Client: What is the target, and where does the binder sit on it?

Consultant: It is the cupin domain of a bacterial WbuC-family metalloprotein. The site spans its N-terminal strands, an arginine-rich stretch and loops toward the C-terminus. The structures and outcomes we discuss are all computed predictions, not measurements.

Client: The target reads: MRLNKLNDEVLVADEPIVRLSSGDIASLKQQALANPRRRIRVCTHPDTNDRLHEMLIVHTRGTYVRPHKHLNKSESVHIIEGEVDVVFLDDAGAVIDVVRLGDFRSGREFYCRANLPLYHTLLITTEFLVFHEITNGPFRREDSVFATWAPEESNTVACAEFQARVAREAASHA

My starting template, a 63-residue minibinder, reads: RNFSPKELDQYADWLQEEYRIGEKAGQNKFAKFAGEITREELYEAVENMSDKELFALEMMFSG

Predicted structure:
């Protein structure tokens, strides 16, 4: 399948019918490992004006996903490979819910949909996490909001401390 | 295309972070920023981006 590169971490499918195989996932994993942040995604929708945005995303163990929420959007995820805890946080940064996801054969839930604009982040515990994310379009510059209490990615000490705190709080949510 | 001040600052912050990541990784496409890029240069770069480029930048840093 033909993929256009918008940047090192963002590919876009360029065909009227988009197909992704296990071979495509293997290729994306290799590209992710070559990236400085060890992550990559494929946007499968044809352009930003499409009303249905879908991404295949590859993350790796310990990837910091800065807590964020999407205004005026719903978001769902389907796990293709790996395990992750999706952590939802309130406006003050306290953990309010945890959804423990894994692939269909893992015995964990494999699907999660947020119908409300809640802050969220990921705790990734497997070498790779491969998931399909769906959200509504069109793209609008104002729709994503990062939490002011969440550390910037460049501050690696603060990120590690934040992830450790979130992991401790998430562990108490059974 | 008009940016609110908040939007312009957010995209400028993301662009600066992409440059920092690339420089730290030794990527040639960022070599022209061996000196520190100014805030005004970041704003100008963001204002000249296509919607596709702005989307790609957001995809890197929003999730």
């Amino acid at each position: 399948m033909r993929l256009n590169k918008l940047n090192d971490e963002v590919l876009v499918a360029d065909e009227p019918i988009v197909r992704l195989s296990s071979g495509d996932i293997a290729s994306l994993k290799q590209q992710a490992l070559a990236n400085p942040r060890r992550r990559i995604r494929v946007c499968t929708h044809p352009d930003t004006n499409d009303r249905l945005h879908e991404m295949l995303i590859v993350h790796t163990r310990g990837t910091y996903v800065r807590p964020h929420k999407h205004l005026n959007k719903s978001e769902s995820v389907h796990i293709i490979e790996g395990e992750v805890d999706v952590v939802f946080l309130d406006d003050a940064g306290a953990v309010i819910d945890v959804v423990r996801l894994g692939d269909f054969r893992s015995g964990r839930e494999f699907y999660c949909r947020a119908n409300l604009p809640l802050y969220h982040t990921l705790l990734i515990t497997t070498e790779f996490l491969v998931f399909h994310e769906i959200t509504n379009g069109p793209f609008r510059r104002e729709d994503s909001v990062f939490a002011t209490w969440a550390p910037e990615e460049s501050n690696t000490v603060a990120c590690a401390e934040f992830q450790a705190r979130v992991a401790r709080e998430a562990a108490s949510h059974a | 295309r008009n940016f609110s001040p908040k939007e312009l600052d957010q995209y400028a912050d993301w662009l600066q972070e992409e440059y920092r990541i690339g420089e730290k990784a030794g990527q040639n496409k960022f070599a022209k920023f061996a000196g520190e890029i100014t805030r005004e240069e970041l704003y100008e770069a963001v204002e000249n981006m296509s919607d596709k480029e702005l989307f790609a930048l957001e995809m890197m840093f929003s999730g």

Does swapping the binder's Met60 to Ala leave predicted binding intact?

Consultant: No, it is predicted to impair binding. Met60, in helix 3, rests against the target's Asn7 and Glu9. Alanine keeps the backbone hydrogen bond to target Arg37 but loses that packing, probably because it is too short.

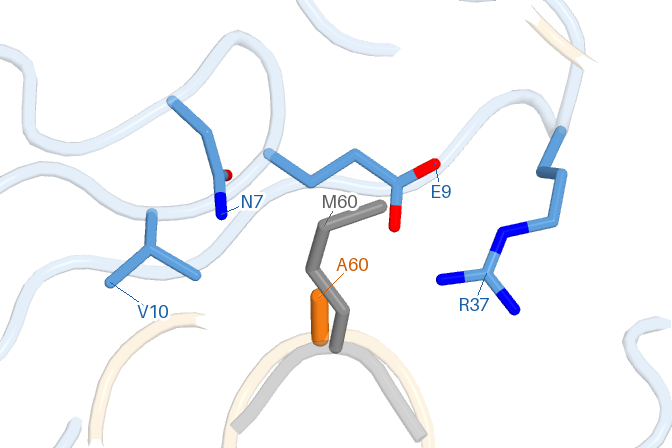
Met60 to Ala beside target Asn7, Glu9 and Arg37, with the old side chain gray, the new one orange and target residues blue. Each close-up shows one of several predicted models, with close polar atoms joined by dashes; the text counts only contacts that most of the models share.

Client: With Tyr11 to Val and Trp14 to Phe, is modelled binding tightened or loosened?

Consultant: Greatly loosened, by the look of the model. These helix 1 rings lie against target Arg141 and Phe146 respectively. With both changed, no reliable pose emerges, and I cannot separate their effects.

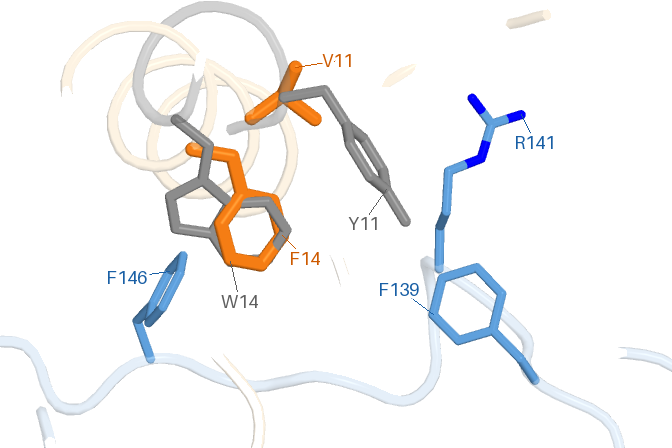
Tyr11 to Val and Trp14 to Phe near target Phe139, Arg141 and Phe146.

Client: What does Tyr11 to Asp alone do to the computed strength of the complex?

Consultant: It weakens it sharply in the prediction, leaving no dependable pose. Aspartate could in principle pair with target Arg141, but charge seems a poor substitute for a broad ring lying against the arginine.

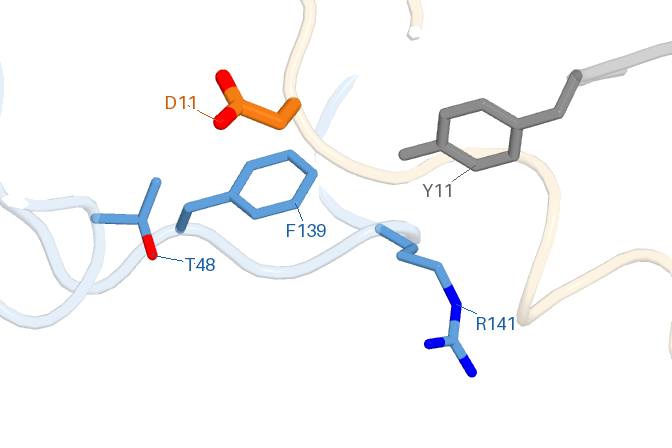
Tyr11 to Asp, overlaid on the template's pose, near target Phe139 and Arg141.

Client: Would Glu7 to Gln with Glu58 to Leu be expected to raise or lower binding?

Consultant: Most likely neither. Gln7 gives up a salt bridge to target Arg141 but also ends a like-charge encounter with Glu142, so the two may cancel. Leu58 loses a hydrogen bond to target Ser144 while still touching Phe139. The template stays.

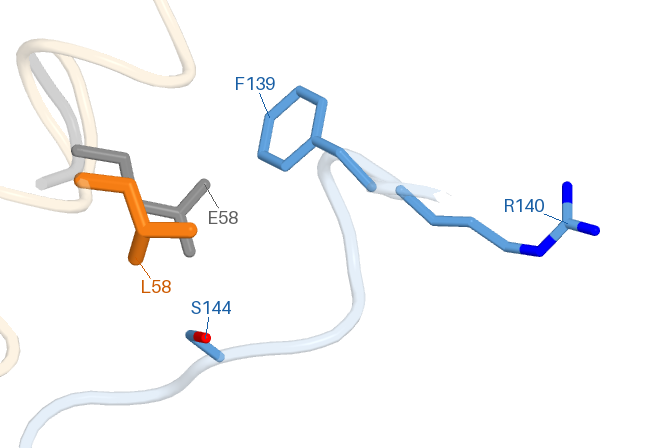
Glu58 to Leu beside target Phe139 and Ser144.

Client: Are Gln10 to Asn and Lys52 to Leu predicted to leave binding intact?

Consultant: Yes, predicted binding is essentially untouched, so neither is adopted. Gln10 and its replacement only graze target Ser144, and leucine lies against target Leu6 as the lysine did.

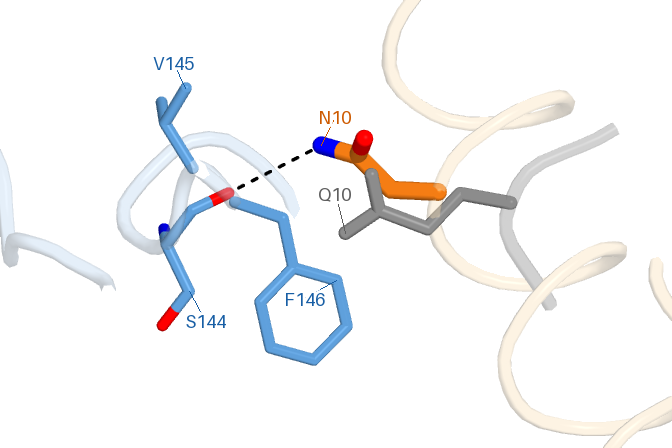
Gln10 to Asn near target Ser144 and Phe146.

Client: Is predicted binding tighter or looser with Trp14 to Phe and Phe61 to Ile?

Consultant: Tighter, as modelled, and this becomes the template. Phe14 keeps the contact with target Phe146. Position 61, in helix 3, leaves target Arg37 for Phe139 and Arg141, where a compact, branched hydrophobe may fit better. The binder's Tyr11 also reaches Phe139, and its Gln10 meets Arg141. The two swaps share the credit.

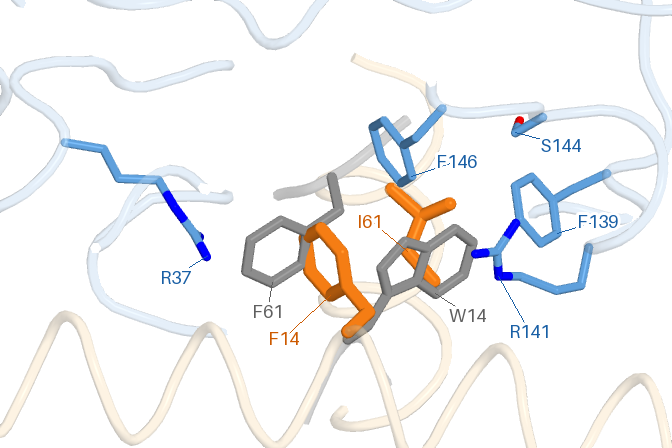
Phe61 to Ile and Trp14 to Phe, with the old binder overlaid on the new pose, among target Arg37, Phe139, Arg141 and Phe146.

Client: How do Tyr11 to Thr and Ile21 to Arg affect the complex?

Consultant: They are predicted to weaken it severely, with no trustworthy pose. Tyr11 loses its ring, and Ile21, which sits against target Arg37, Glu153 and Ser154, takes on a positive charge beside an arginine. Either could be responsible.

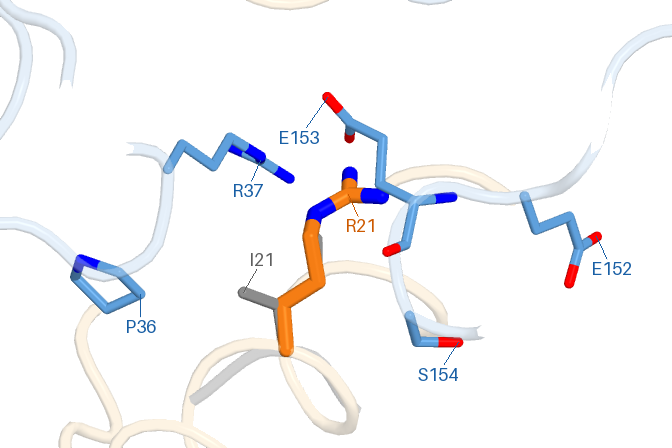
Ile21 to Arg, overlaid on the template's pose, near target Arg37, Glu153 and Ser154.

Client: Is Glu17 to Tyr with Gln27 to Phe expected to raise or lower binding?

Consultant: It is expected to fall a long way. Glu17, in helix 1, hydrogen-bonds to target Ser154 and the Glu153 backbone, whereas tyrosine only leans on them. In the binder's loop, Phe27 loses the glutamine's contact with target Pro36, and the whole binder shifts.

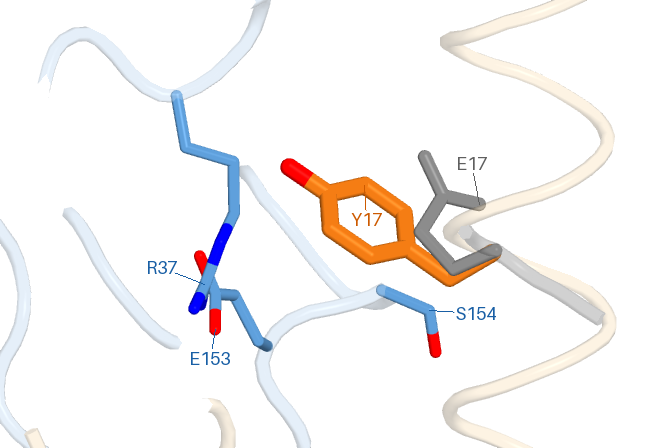
Glu17 to Tyr, with the old binder overlaid on the new pose, beside target Glu153 and Ser154.

Client: Does modelled binding survive Tyr11 to Leu with Ile21 to Thr?

Consultant: No, the prediction is far worse and gives no credible pose. Leucine is hydrophobic but lacks tyrosine's flat face, and threonine offers target Arg37 less nonpolar surface than isoleucine. Both may contribute.

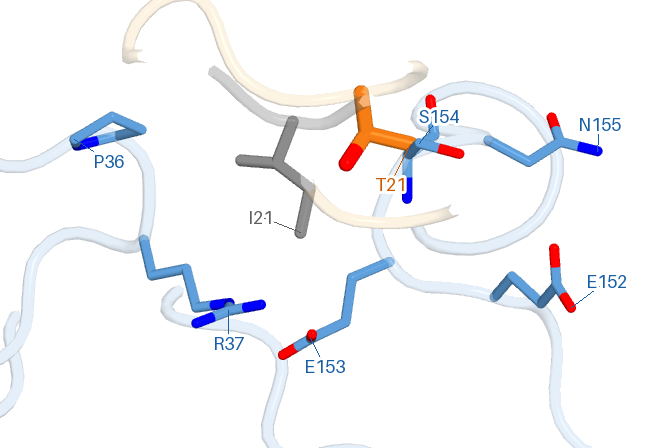
Ile21 to Thr, overlaid on the template's pose, near target Arg37, Glu153 and Ser154.

Client: Does Arg20 to Lys tighten or loosen predicted binding?

Consultant: It tightens it in the model, so Lys20 joins the template. This helix 1 position trades a salt bridge with target Glu152 for packing against Ser154. The slimmer lysine may suit that loop, though the contacts alone do not explain the gain.

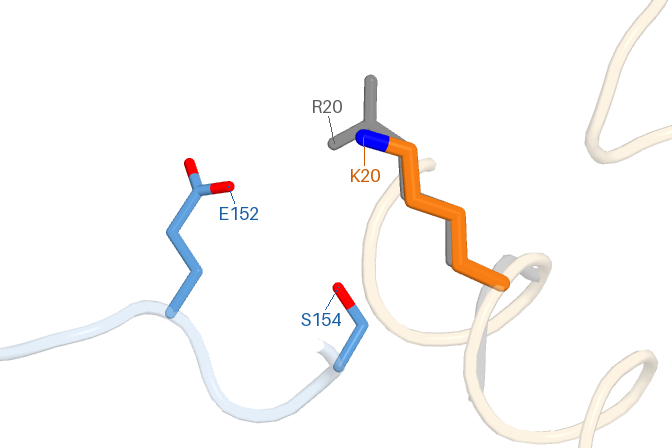
Arg20 to Lys beside target Glu152 and Ser154.

Client: What do Phe33 to Trp and Ile61 to Phe do to the complex?

Consultant: They weaken it considerably, by prediction. Loop position 33 has no lasting target contact either way. Phe61 keeps target Phe146 but loses Phe139 and Arg141, and the binder moves. That supports isoleucine at 61, though Trp33 could act indirectly.

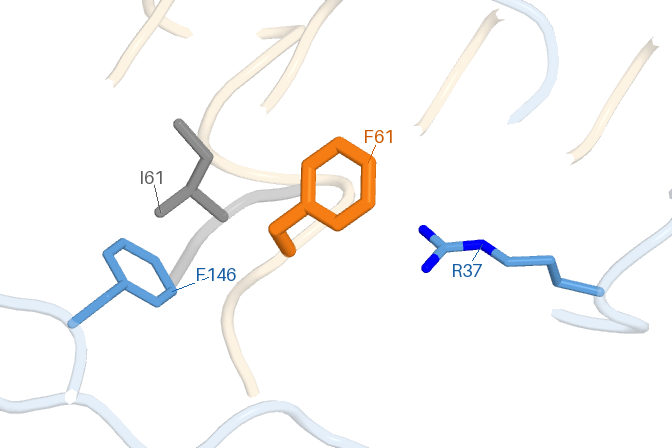
Ile61 to Phe, with the old binder overlaid on the new pose, near target Arg37 and Phe146.

Client: Would Tyr11 to Glu with Ala56 to Phe be predicted to raise or lower binding?

Consultant: They are predicted to lower it drastically, and no convincing pose remains. Ala56, in helix 3, nestles against target Leu6 and Val10, where a ring may not fit. Losing the ring at 11 could also be enough by itself.

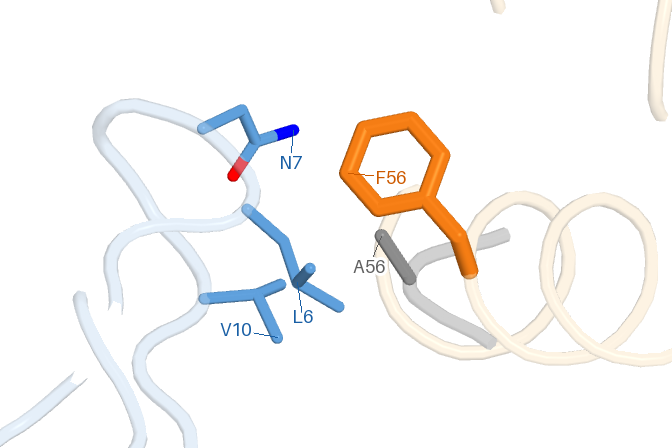
Ala56 to Phe beside target Leu6, Asn7 and Val10.

Client: Are Gln27 to Lys and Met60 to Ala expected to preserve binding?

Consultant: No, predicted binding is badly impaired. Lys27 keeps target Pro36 and adds a hydrogen bond to the Ala34 backbone, but Ala60 lets go of target Glu9 and Arg37. The binder's Lys29 also loses its salt bridge to target Asp8. Ala60 hurt alone earlier, so it probably contributes.

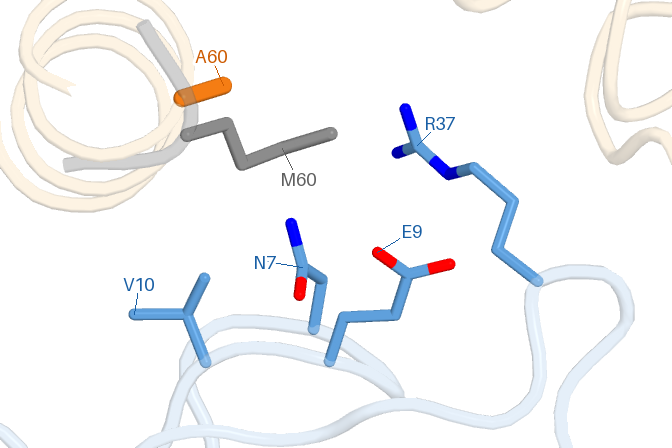
Met60 to Ala near target Glu9 and Arg37.

Client: With Gln10 to Asp and Gly22 to Tyr, is computed binding tightened or loosened?

Consultant: Tightened, judging by the model, and both enter the template. Asp10 keeps its packing against target Arg141 and adds a salt bridge. Where glycine made no steady contact, Tyr22 reaches from helix 1 to lie on target Pro36 and hydrogen-bond to Asp8. Either or both could explain the gain.

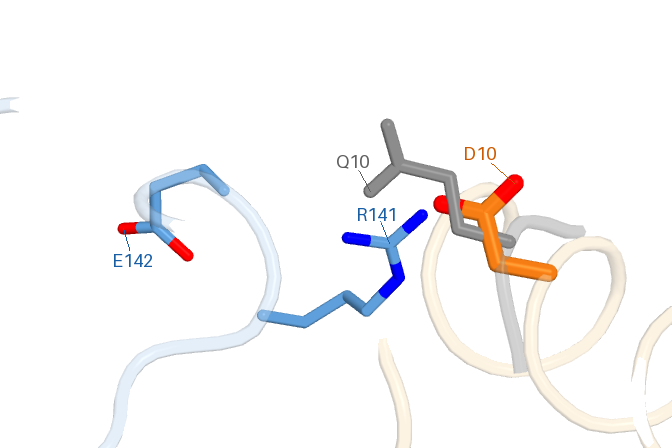
Gln10 to Asp beside target Arg141 and Glu142.

Client: What do Tyr11 to Phe and Ala56 to Pro do to predicted binding strength?

Consultant: They reduce it, as computed. Phe11 still lies against target Arg141, and a pose survives, suggesting that the ring matters. Pro56 keeps target Leu6 and Val10 and adds Asn7, but may strain helix 3. The missing tyrosine hydroxyl could also cost something.

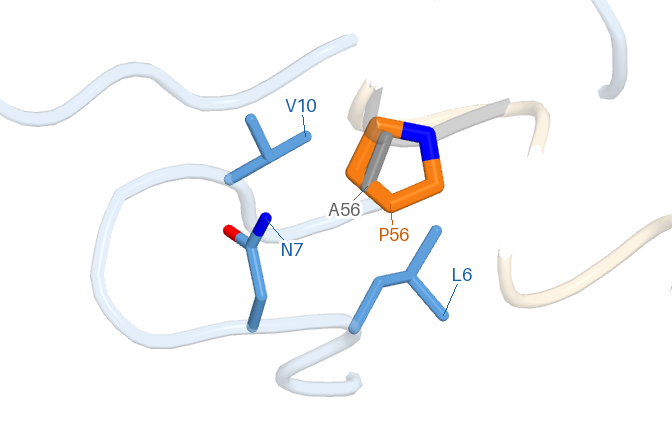
Ala56 to Pro beside target Leu6, Asn7 and Val10.

Client: Would Glu17 to Tyr by itself be expected to raise or lower binding?

Consultant: Lower it steeply, according to the prediction. Tyrosine hydrogen-bonds to target Glu153 but loses the bonds to Ser154. The binder shifts, and its Asp10 parts from target Arg141. Glu17 appears to hold the pose despite the like charge of nearby target Glu152.

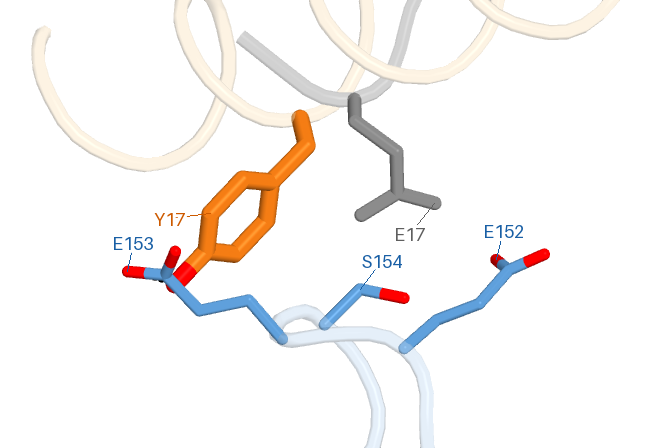
Glu17 to Tyr beside target Glu152, Glu153 and Ser154.

Client: Is modelled binding intact after Asp10 to Pro and Ala56 to Tyr?

Consultant: No, it is predicted to suffer heavily. Pro10 abandons the salt bridge to target Arg141 and may distort helix 1. Tyr56 keeps target Val10 but loses Leu6, while the binder's neighboring Phe55 leaves target Cys43 and His45, which suggests crowding.

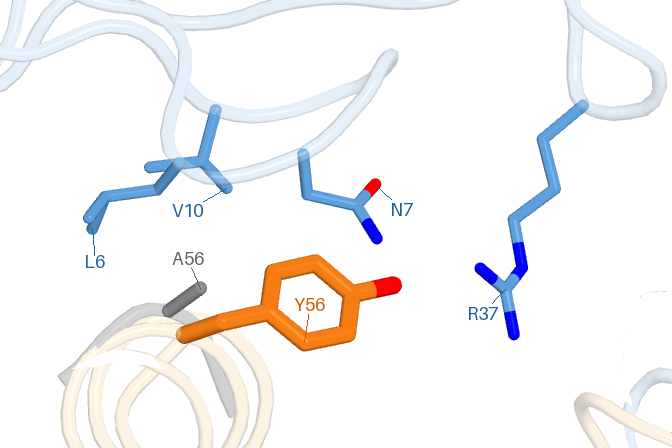
Ala56 to Tyr near target Leu6 and Val10.

Client: Are Phe55 to Trp and Met60 to Arg predicted to tighten or loosen binding?

Consultant: They loosen it in the model. Phe55 fills a patch running from target Leu6 and Val12 to Cys43 and Thr48. Tryptophan gains target Val10 and Phe139 but loses Val12, Pro46 and Asp47. Arg60 brings positive charge close to target Arg37. Poorer fit and repulsion are both plausible causes.

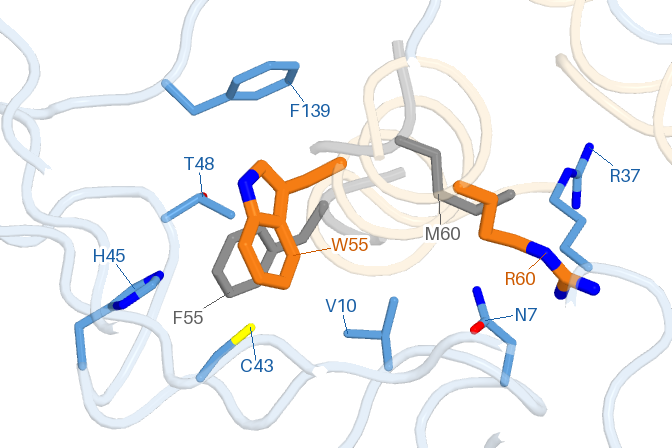
Phe55 to Trp and Met60 to Arg, with the old binder overlaid on the new pose, near target Arg37, Cys43, Thr48 and Phe139.

Client: What does Glu58 to Arg do to the complex?

Consultant: Nothing notable is predicted, so the template stays. Arginine replaces a hydrogen bond to target Thr48 with packing and still touches Phe139. Charge seems to matter little here.

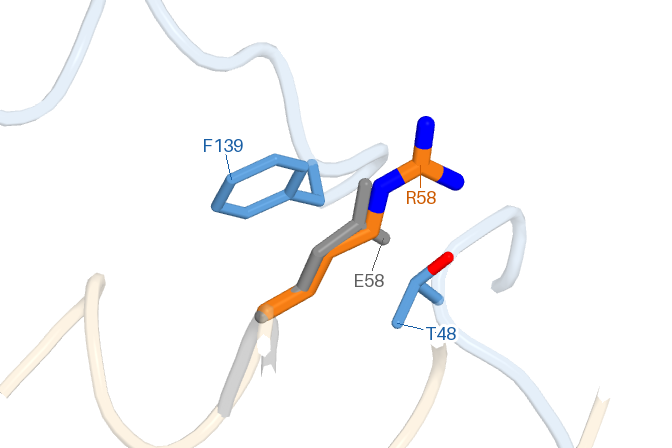
Glu58 to Arg beside target Thr48 and Phe139.

Client: Which design comes out best overall?

Consultant: The one carrying Gln10 to Asp, Trp14 to Phe, Arg20 to Lys, Gly22 to Tyr and Phe61 to Ile. It is predicted to bind far better than the start, and its interface is modelled with confidence.

Its sequence is: RNFSPKELDDYADFLQEEYKIYEKAGQNKFAKFAGEITREELYEAVENMSDKELFALEMMISG

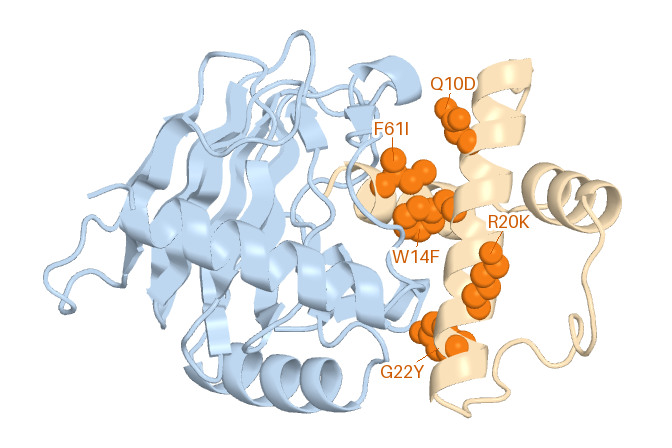
The final complex, with the target pale blue, the binder pale orange and the changed side chains as orange spheres.

Client: So what does this target want from a binder?

Consultant: On binder helix 1, the predictions favor an aromatic ring at 11 against target Arg141, and glutamate at 17 and lysine at 20 against target Ser154. Paired swaps also support aspartate at 10 for Arg141, phenylalanine at 14, isoleucine at 21 against target Arg37, and tyrosine at 22 for target Asp8 and Pro36.

On helix 3, they favor well-fitted hydrophobes: Phe55 on the patch around target Cys43, a small Ala56 against target Leu6, a long Met60 against target Glu9, and Ile61 against target Phe139 and Arg141. Binder positions 7, 52 and 58 look tolerant.

The clearest things to avoid are losing the ring at 11, tyrosine at 17 and alanine at 60. Less certainly, since they come with other swaps, the predictions also disfavor helix prolines, extra bulk at 55, 56 or 61, and arginine near target Arg37.